The target was a transcription factor zinc-finger domain-containing protein from Actinomycetes.

Target sequence: MECPRCHQAALEKVQVTRFAIKIVKCPECDAIWPLDGVVGPLNFVQFQLFLDLLGESEMESPYEELGPL

Starting nanobody (numbered sequentially, without an antibody scheme): EVQLQASGGGLVQPGGSLRLSCAASGITSNKYAISWYRQAPGKQREVVATIFSNGPLFYQDSVEGRFTISRDMAKNTVYLQMNSLKPEDTAVYFCNARIYDPGIYDYWGQGTQVTVSS

A model of the two together, with the target as the first chain:
């Protein structure tokens, strides 16, 4: 699925290391969505803001890729 | 001034349910998140669930499928519906508002105790 925000990359599933949270992420613009939610151009969250909320902002590898959406 | 008031904690048996409420006032930004955090004795405070002002909902793995965060815009209240409660959910639960534009500011409510015990 193409990123609805930036239109520059295919979306991927990732697992954020802290609390094993599964999300949808654009590798180009770093927009994220809940894995089980609607993916749209206006309902994204910036990945760095999400990591800061979790306290993960200084981890070297805060997530792992789980494959294409 | 942003003020958060959490309520709804109590003592329940394993498998029971509780609904927590976070009444929020004074938020003037449309770029914010409301989160529930919890802290058990001797453990670090951890995020449980988050709702972003533009709609997205996130849950930590251990509560996904059991807990539901929701928002009543008319009452300026965020809820945490906790179902299928387990002893490991025992903690003080806190409501947090993070405003992330134009700066980053955190506001915390007082905690409410949730105890799951037979």
């Amino acid at each position: 699925m193409e990123c609805p925000r930036c239109h520059q990359a295919a979306l991927e599933k990732v697992q954020v290391t802290r609390f094993a949270i599964k999300i949808v992420k654009c590798p180009e613009c770093d927009a994220i969505w809940p894995l089980d939610g609607v993916v749209g151009p206006l309902n994204f969250v910036q990945f760095q803001l999400f990591l800061d909320l979790l306290g993960e902002s200084e981890m070297e590898s805060p997530y792992e890729e789980l494959g294409p959406l | 001034e942003v003020q958060l008031q959490a309520s709804g904690g109590g003592l329940v048996q394993p498998g029971g349910s509780l609904r927590l409420s976070c009444a929020a006032s004074g938020i003037t930004s449309n770029k914010y998140a409301i989160s529930w955090y919890r802290q058990a004795p001797g453990k670090q405070r951890e995020v449980v669930a988050t709702i972003f002002s533009n709609g997205p909902l996130f849950y930590q793995d251990s509560v996904e499928g059991r807990f539901t965060i929701s928002r009543d815009m008319a009452k300026n209240t965020v809820y945490l519906q906790m179902n299928s409660l387990k002893p490991e959910d025992t903690a003080v639960y806190f409501c947090n508002a993070r405003i992330y534009d134009p700066g980053i500011y955190d506001y915390w409510g007082q905690g409410t105790q949730v105890t799951v015990s037979s």

All structures and binding effects described here were predicted; none was measured.

## Candidate 1: L57F/F58L

Both substitutions fell in the binder's CDR2. Leu57 only grazed target Pro34, whereas Phe58 nestled among target Ile23, Ile32, Trp33, Pro34, Val45 and Phe50. Predicted binding went down sharply with L57F/F58L, and the starting design remained the current lead.

The candidate could not be placed reliably on the target. Leucine may have filled this hydrophobic pocket less well than a phenyl ring, although the added bulk at position 57 could also have mattered.

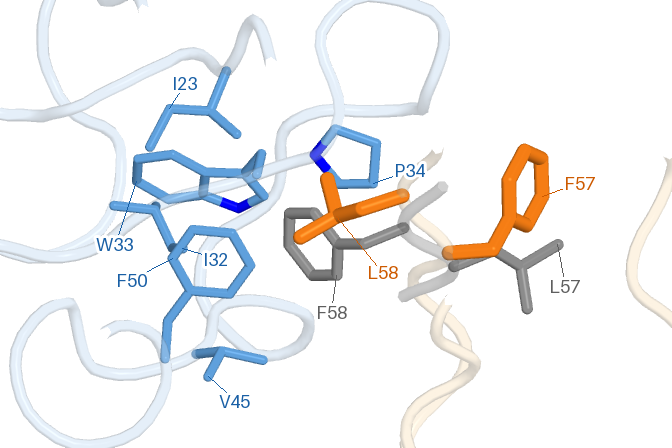
F58L and L57F, with old side chains in gray, new ones in orange and target residues, including Ile23, Trp33, Pro34 and Phe50, in blue. In every panel, a dashed line is a polar contact in that particular model; the discussion ignores those that don't recur across predictions.

## Candidate 2: F58I/R98T

Binder Phe58 left its pocket again, this time together with CDR3 Arg98, which lay against target Leu53 and hydrogen-bonded to the backbone of target Asp52. The F58I/R98T change seemed to hurt predicted binding badly and was dropped.

No dependable complex emerged. Both replacements branch close to the backbone and have less reach than the originals, so two contact sites may have weakened at once.

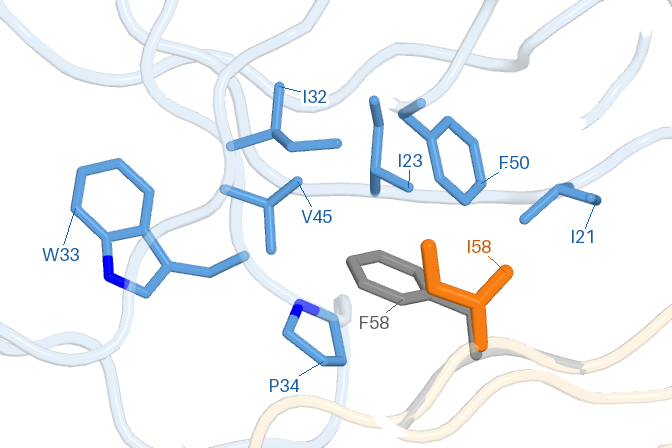
F58I, laid onto the earlier design's pose, among target Ile23, Ile32, Trp33 and Phe50.

## Candidate 3: P56V/I99V/Y100K

In CDR2, Pro56 rested on target Pro34, Asn43 and Val45. In CDR3, Ile99 had no steady partner and Tyr100 leaned on target Leu49. For P56V/I99V/Y100K, the computed call was better, and all three were carried into the current lead.

Lys100 formed a salt bridge with target Asp52, Val56 kept target Pro34 and Val45, and Val99 brushed target Leu53. Binder Ala33, Thr50 and Phe58 gained contacts with target Leu53, Leu54 and Ile21, respectively. In exchange, binder Tyr37 lost its hydrogen bond to the target Leu53 backbone, while binder Glu46 and Val47 parted from target Phe19 and Leu54, respectively. A charge pair beside the hydrophobic surface was a plausible benefit, but its share could not be separated out.

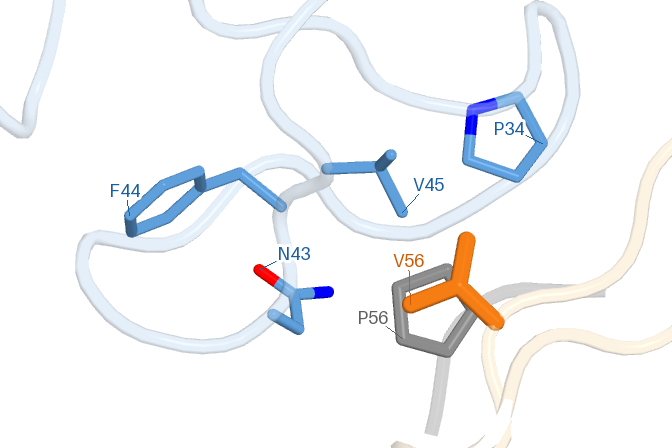
P56V beside target Pro34, Asn43, Phe44 and Val45.

## Candidate 4: T50V/F58N/Y59L

Within CDR2, Thr50 touched target Leu54, Phe58 occupied its pocket, and Tyr59 skimmed target Ala20 and Ile21. With T50V/F58N/Y59L, the modelled association seemed to deteriorate severely, so the current lead stood.

The prediction gave no trustworthy arrangement to inspect. Burying asparagine's polar amide among nonpolar side chains is generally costly, which made F58N the likeliest suspect of the three.

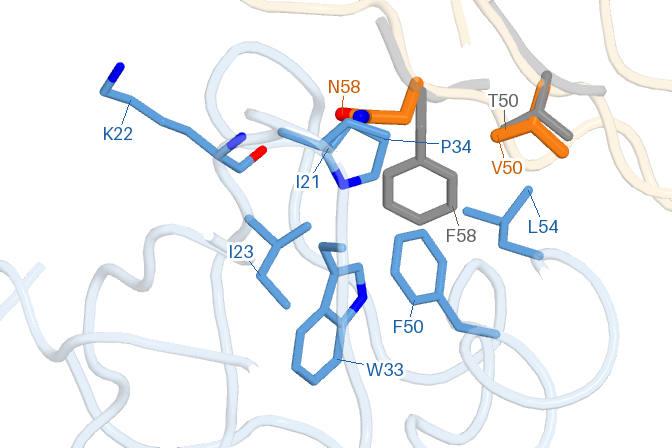
F58N and T50V, laid onto the earlier design's pose, near target Ile21, Ile23, Trp33, Phe50 and Leu54.

## Candidate 5: Y32M/F58W/R98I

This candidate enlarged the binder's pocket residue, Phe58, and replaced two neighbours of target Leu53: CDR1 Tyr32, which grazed it, and CDR3 Arg98, which pressed against it. Predicted binding fell steeply with Y32M/F58W/R98I, and none was kept.

The binding mode became uncertain. Tryptophan is aromatic too, but its double ring may have been too large for the pocket; losing arginine could have added to the damage.

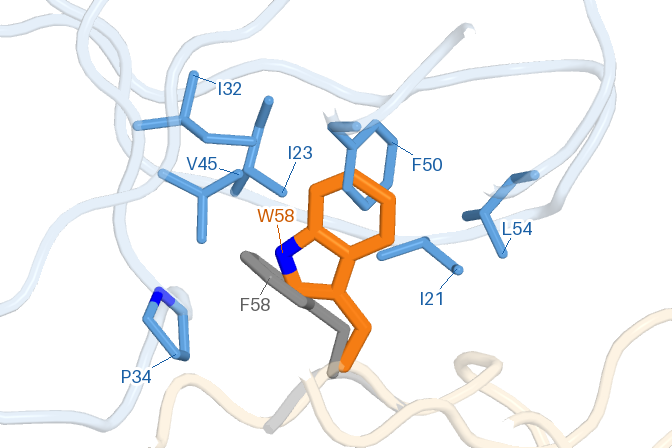
F58W, laid onto the earlier design's pose, among target Ile21, Ile23, Ile32, Pro34 and Phe50.

## Candidate 6: F52V/N54Y/R98F

CDR2 Phe52 covered target Val45, Leu49, Phe50 and Leu53, while nearby binder Asn54 hydrogen-bonded to the backbone of target Phe44. Binder Arg98 lay on target Leu53. The F52V/N54Y/R98F change seemed to hurt greatly in the prediction and was discarded.

No reliable complex formed, even with Phe58 intact. Valine probably covered less of the target's helix, and tyrosine may have been unable to reproduce asparagine's short hydrogen-bonding reach. The effect of R98F alone remained unknown.

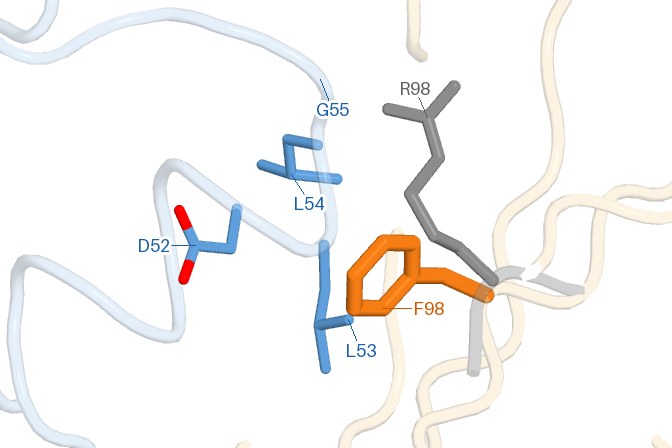
R98F, laid onto the earlier design's pose, beside target Asp52, Leu53, Leu54 and Gly55.

## Candidate 7: F58I/R98Y

Isoleucine again replaced binder Phe58 in the pocket, now with tyrosine replacing Arg98 against target Leu53. For F58I/R98Y, the computed call was far worse, leaving the current lead unchanged.

The binder again lacked a credible placement. F58I had now fared badly with two different partners, consistent with a need for the flat ring, although both candidates had also lost Arg98.

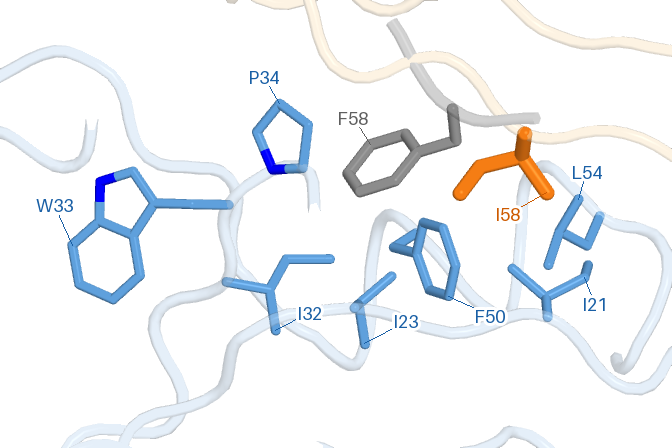
F58I among target Ile21, Ile23, Ile32, Trp33 and Phe50.

## Candidate 8: V56P/L57A/R98L

Binder Val56, which touched target Pro34 and Val45, reverted to proline. Binder Leu57 had only skimmed target Pro34, and Arg98 had rested on target Leu53. With V56P/L57A/R98L, the predicted association seemed to deteriorate markedly, and the set was rejected.

There was no dependable structure to explain why. Proline had been compatible with the starting complex, so the cause may have lain in the other substitutions or in the combination.

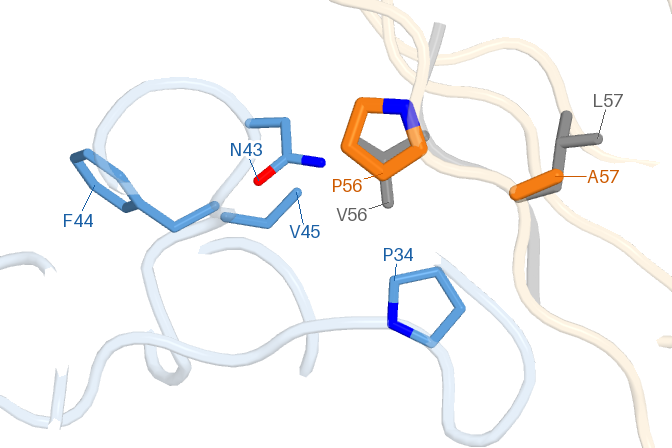
V56P and L57A near target Pro34, Asn43, Phe44 and Val45.

## Candidate 9: L57K/P102G

CDR2 Leu57 made only glancing contact with target Pro34, and CDR3 Pro102 had no steady contact. Predicted binding went up with L57K/P102G, and this candidate became the current lead.

The contacts did not explain the gain: Lys57 still just grazed target Pro34, and Gly102 found no partner. Lysine may have suited a peripheral position, or glycine may have let CDR3 relax.

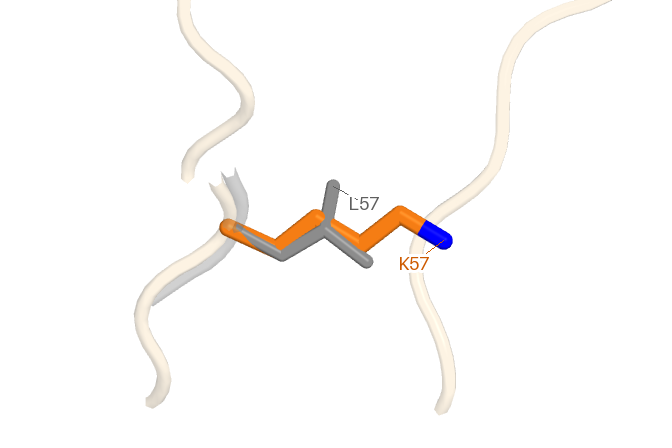
L57K, with no target residue close enough to be drawn.

## Candidate 10: V56L/D106E

In the current lead, Val56 sat against target Pro34, Asn43 and Val45, while CDR3 Asp106 had no lasting contact. The V56L/D106E change seemed to help predicted binding, and both were carried forward.

Leu56 lay against target Pro34 and Phe44, and Glu106 remained unengaged. Binder Arg98 gained target Leu54, while binder Phe58 lost target Val45. Leucine's longer reach plausibly fitted these target loops better, though an indirect contribution from Glu106 could not be excluded.

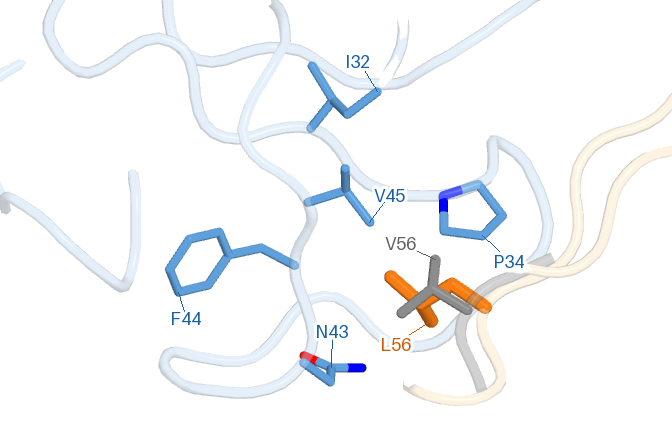
V56L beside target Ile32, Pro34, Asn43, Phe44 and Val45.

## Candidate 11: Y32F/K57V

Binder Tyr32 and Lys57 made only light contact, with target Leu53 and Pro34, respectively. For Y32F/K57V, the computed call was no real difference, and the current lead was retained.

Phe32 and Val57 kept the same faint contacts. Unless opposing effects cancelled, neither the tyrosine hydroxyl nor the lysine charge appeared to contribute much.

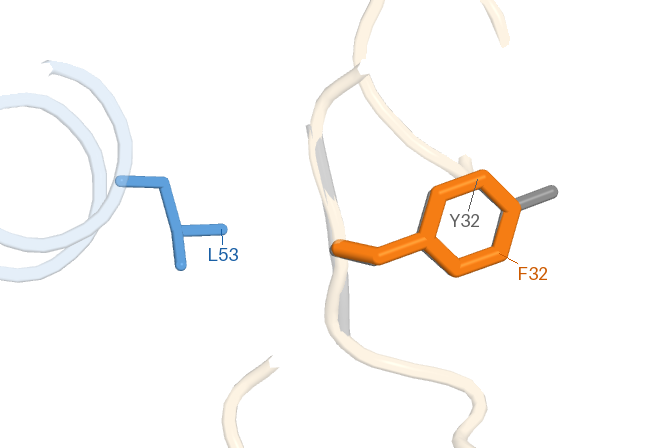
Y32F near target Leu53.

## Candidate 12: Y32N/F58Y/I104T

Binder Phe58, enclosed by target Ile23, Ile32, Trp33, Pro34 and Phe50, acquired a hydroxyl. Binder Tyr32 had brushed target Leu53, and CDR3 Ile104 had brushed target Asp52 and Leu53. With Y32N/F58Y/I104T, the modelled association seemed to deteriorate drastically, and the candidate was set aside.

No convincing binding mode remained. A buried hydroxyl needs both room and a hydrogen-bond partner, and this pocket may have offered neither. The other two substitutions could have shared the blame.

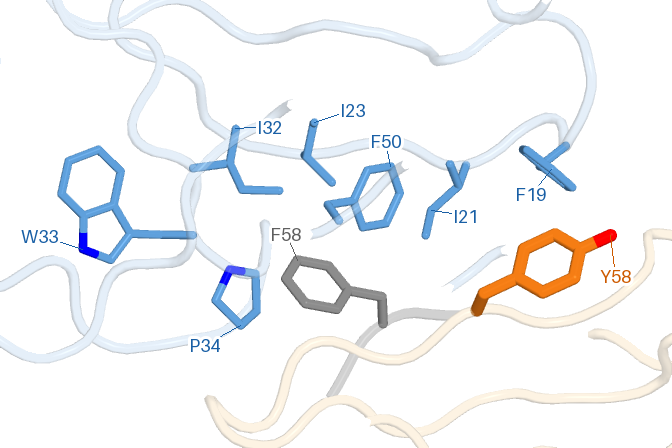
F58Y among target Phe19, Ile23, Ile32, Trp33 and Phe50.

## Candidate 13: K31I/I104H

CDR1 Lys31 just reached target Leu53, and CDR3 Ile104 lightly touched target Asp52 and Leu53. Predicted binding went down a long way with K31I/I104H, so neither was adopted.

Neither new residue held a steady contact, and the interface shifted. Binder Ala33 lost target Leu53, binder Thr50 lost target Leu54, and the hydrogen bond from binder Tyr37 moved from the target's Leu54 backbone to that of Leu53. Binder Tyr32 and Glu46 picked up target Leu49 and Phe19, respectively. These rim substitutions may have unsettled how the binder sat on the helix.

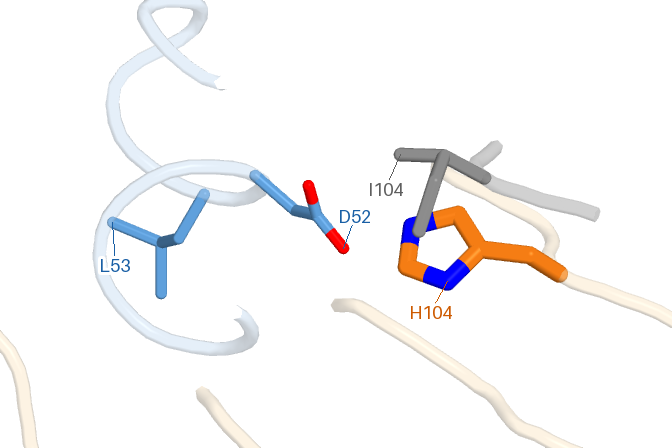
I104H near target Asp52 and Leu53.

## Candidate 14: L56P/R98K/D101R

Binder Leu56 contacted target Pro34 and Phe44, Arg98 stretched along target Leu53, Leu54 and Gly55, and CDR3 Asp101 had no steady partner. The L56P/R98K/D101R change seemed to hurt predicted binding heavily, and the current lead stayed.

Pro56 touched target Pro34 and Val45 but not Phe44, while binder Phe58 regained target Ile21 and Val45. Lys98 kept target Leu53 and hydrogen-bonded to the target Gly55 backbone; Arg101 made no stable contact. Losing leucine's reach was a reasonable explanation, though the lysine or the charge reversal in CDR3 may also have counted.

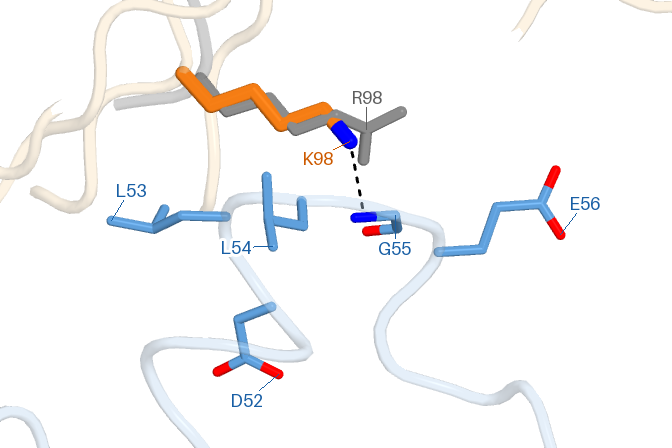
R98K beside target Asp52, Leu53, Leu54, Gly55 and Glu56.

## Candidate 15: R98S/V99I

In CDR3, serine replaced Arg98 along target Leu53, Leu54 and Gly55, and Val99, which grazed target Leu53, returned to isoleucine. For R98S/V99I, the computed call was about the same, and the pair was not taken up.

Ser98 touched target Leu53 and hydrogen-bonded to its backbone. Ile99 stayed marginal, and binder Leu56 added target Val45. A small polar residue could apparently stand in for arginine, perhaps because the new hydrogen bond offset the lost packing.

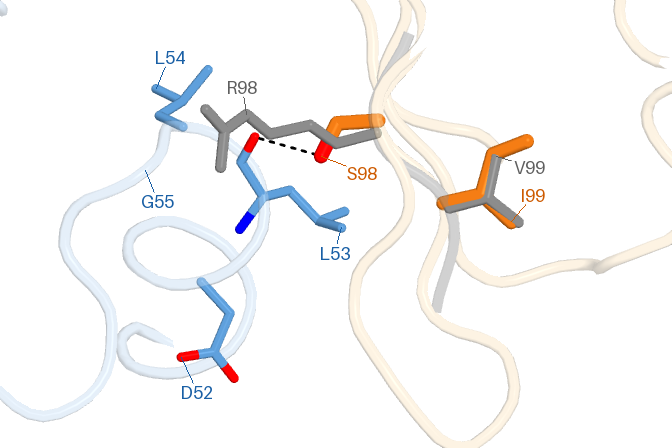
R98S and V99I beside target Asp52, Leu53, Leu54 and Gly55.

## Candidate 16: K57P/R98N

Binder Lys57 skimmed target Pro34, and binder Arg98 again started from its place along target Leu53 to Gly55. With K57P/R98N, the predicted association seemed to hold, and the current lead was kept.

Pro57 remained peripheral, while Asn98, like serine, touched target Leu53 and bonded to its backbone. Binder Phe58 regained target Val45, but the binder lost Tyr37's hydrogen bond to target Leu54 and Lys100's salt bridge with target Asp52. This suggested that neither link was indispensable.

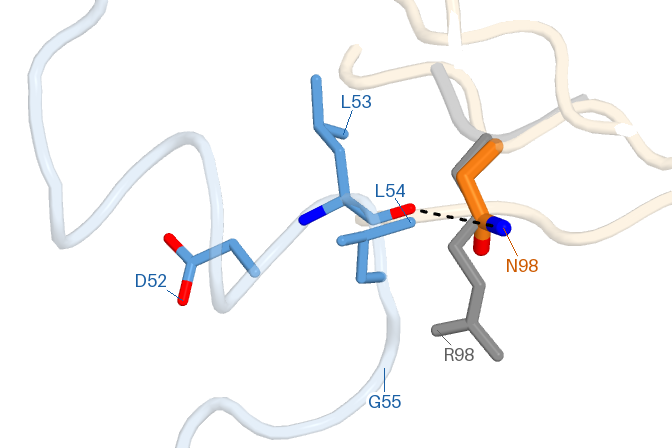
R98N beside target Asp52, Leu53, Leu54 and Gly55.

## The final design

Candidate 10 was the best overall, with predicted binding far better than that of the starting nanobody, from which it differed by P56L/L57K/I99V/Y100K/P102G/D106E. Its interface was modelled with confidence.

Final sequence: EVQLQASGGGLVQPGGSLRLSCAASGITSNKYAISWYRQAPGKQREVVATIFSNGLKFYQDSVEGRFTISRDMAKNTVYLQMNSLKPEDTAVYFCNARVKDGGIYEYWGQGTQVTVSS

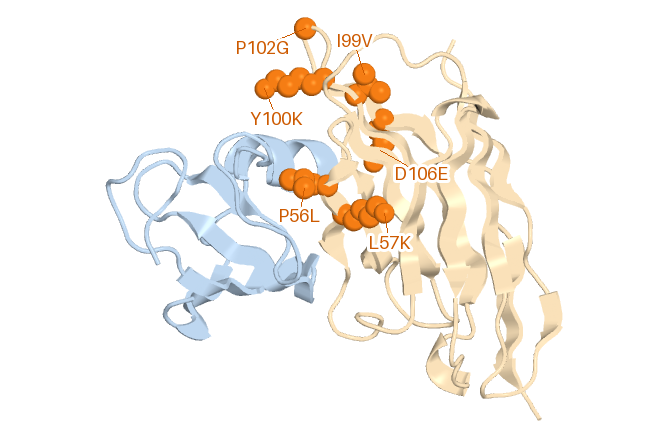
The whole final complex, with the target in pale blue, the binder in pale orange and side chains that differ from the start as orange spheres.

## What the predictions favored

The predictions favored a hydrophobic CDR2 core: Phe58 in the pocket of target Ile23, Ile32, Trp33, Pro34 and Phe50; Phe52 across target Val45, Phe50 and Leu53; and leucine at position 56 against target Pro34 and Phe44. Binder Ala33 and Thr50 supplied small side chains against the target's helix.

Polar contacts surrounded this core. Binder Asn54 and Tyr37 bonded to the target backbone, framework Asp61 engaged target Gln15, Ala20 and Lys22, and binder Lys100 paired with target Asp52. Binder position 98 accommodated arginine, serine or asparagine, and position 57 was permissive.

Because substitutions always came in groups, individual preferences remained inferences. The predictions argued against returning to proline at binder position 56, placing hydrophobic or aromatic residues at 98, and assuming that light contacts such as Ile104 were free to change. Above all, they favored keeping Phe58: every candidate that replaced it, whether with a smaller, larger or more polar residue, fared far worse.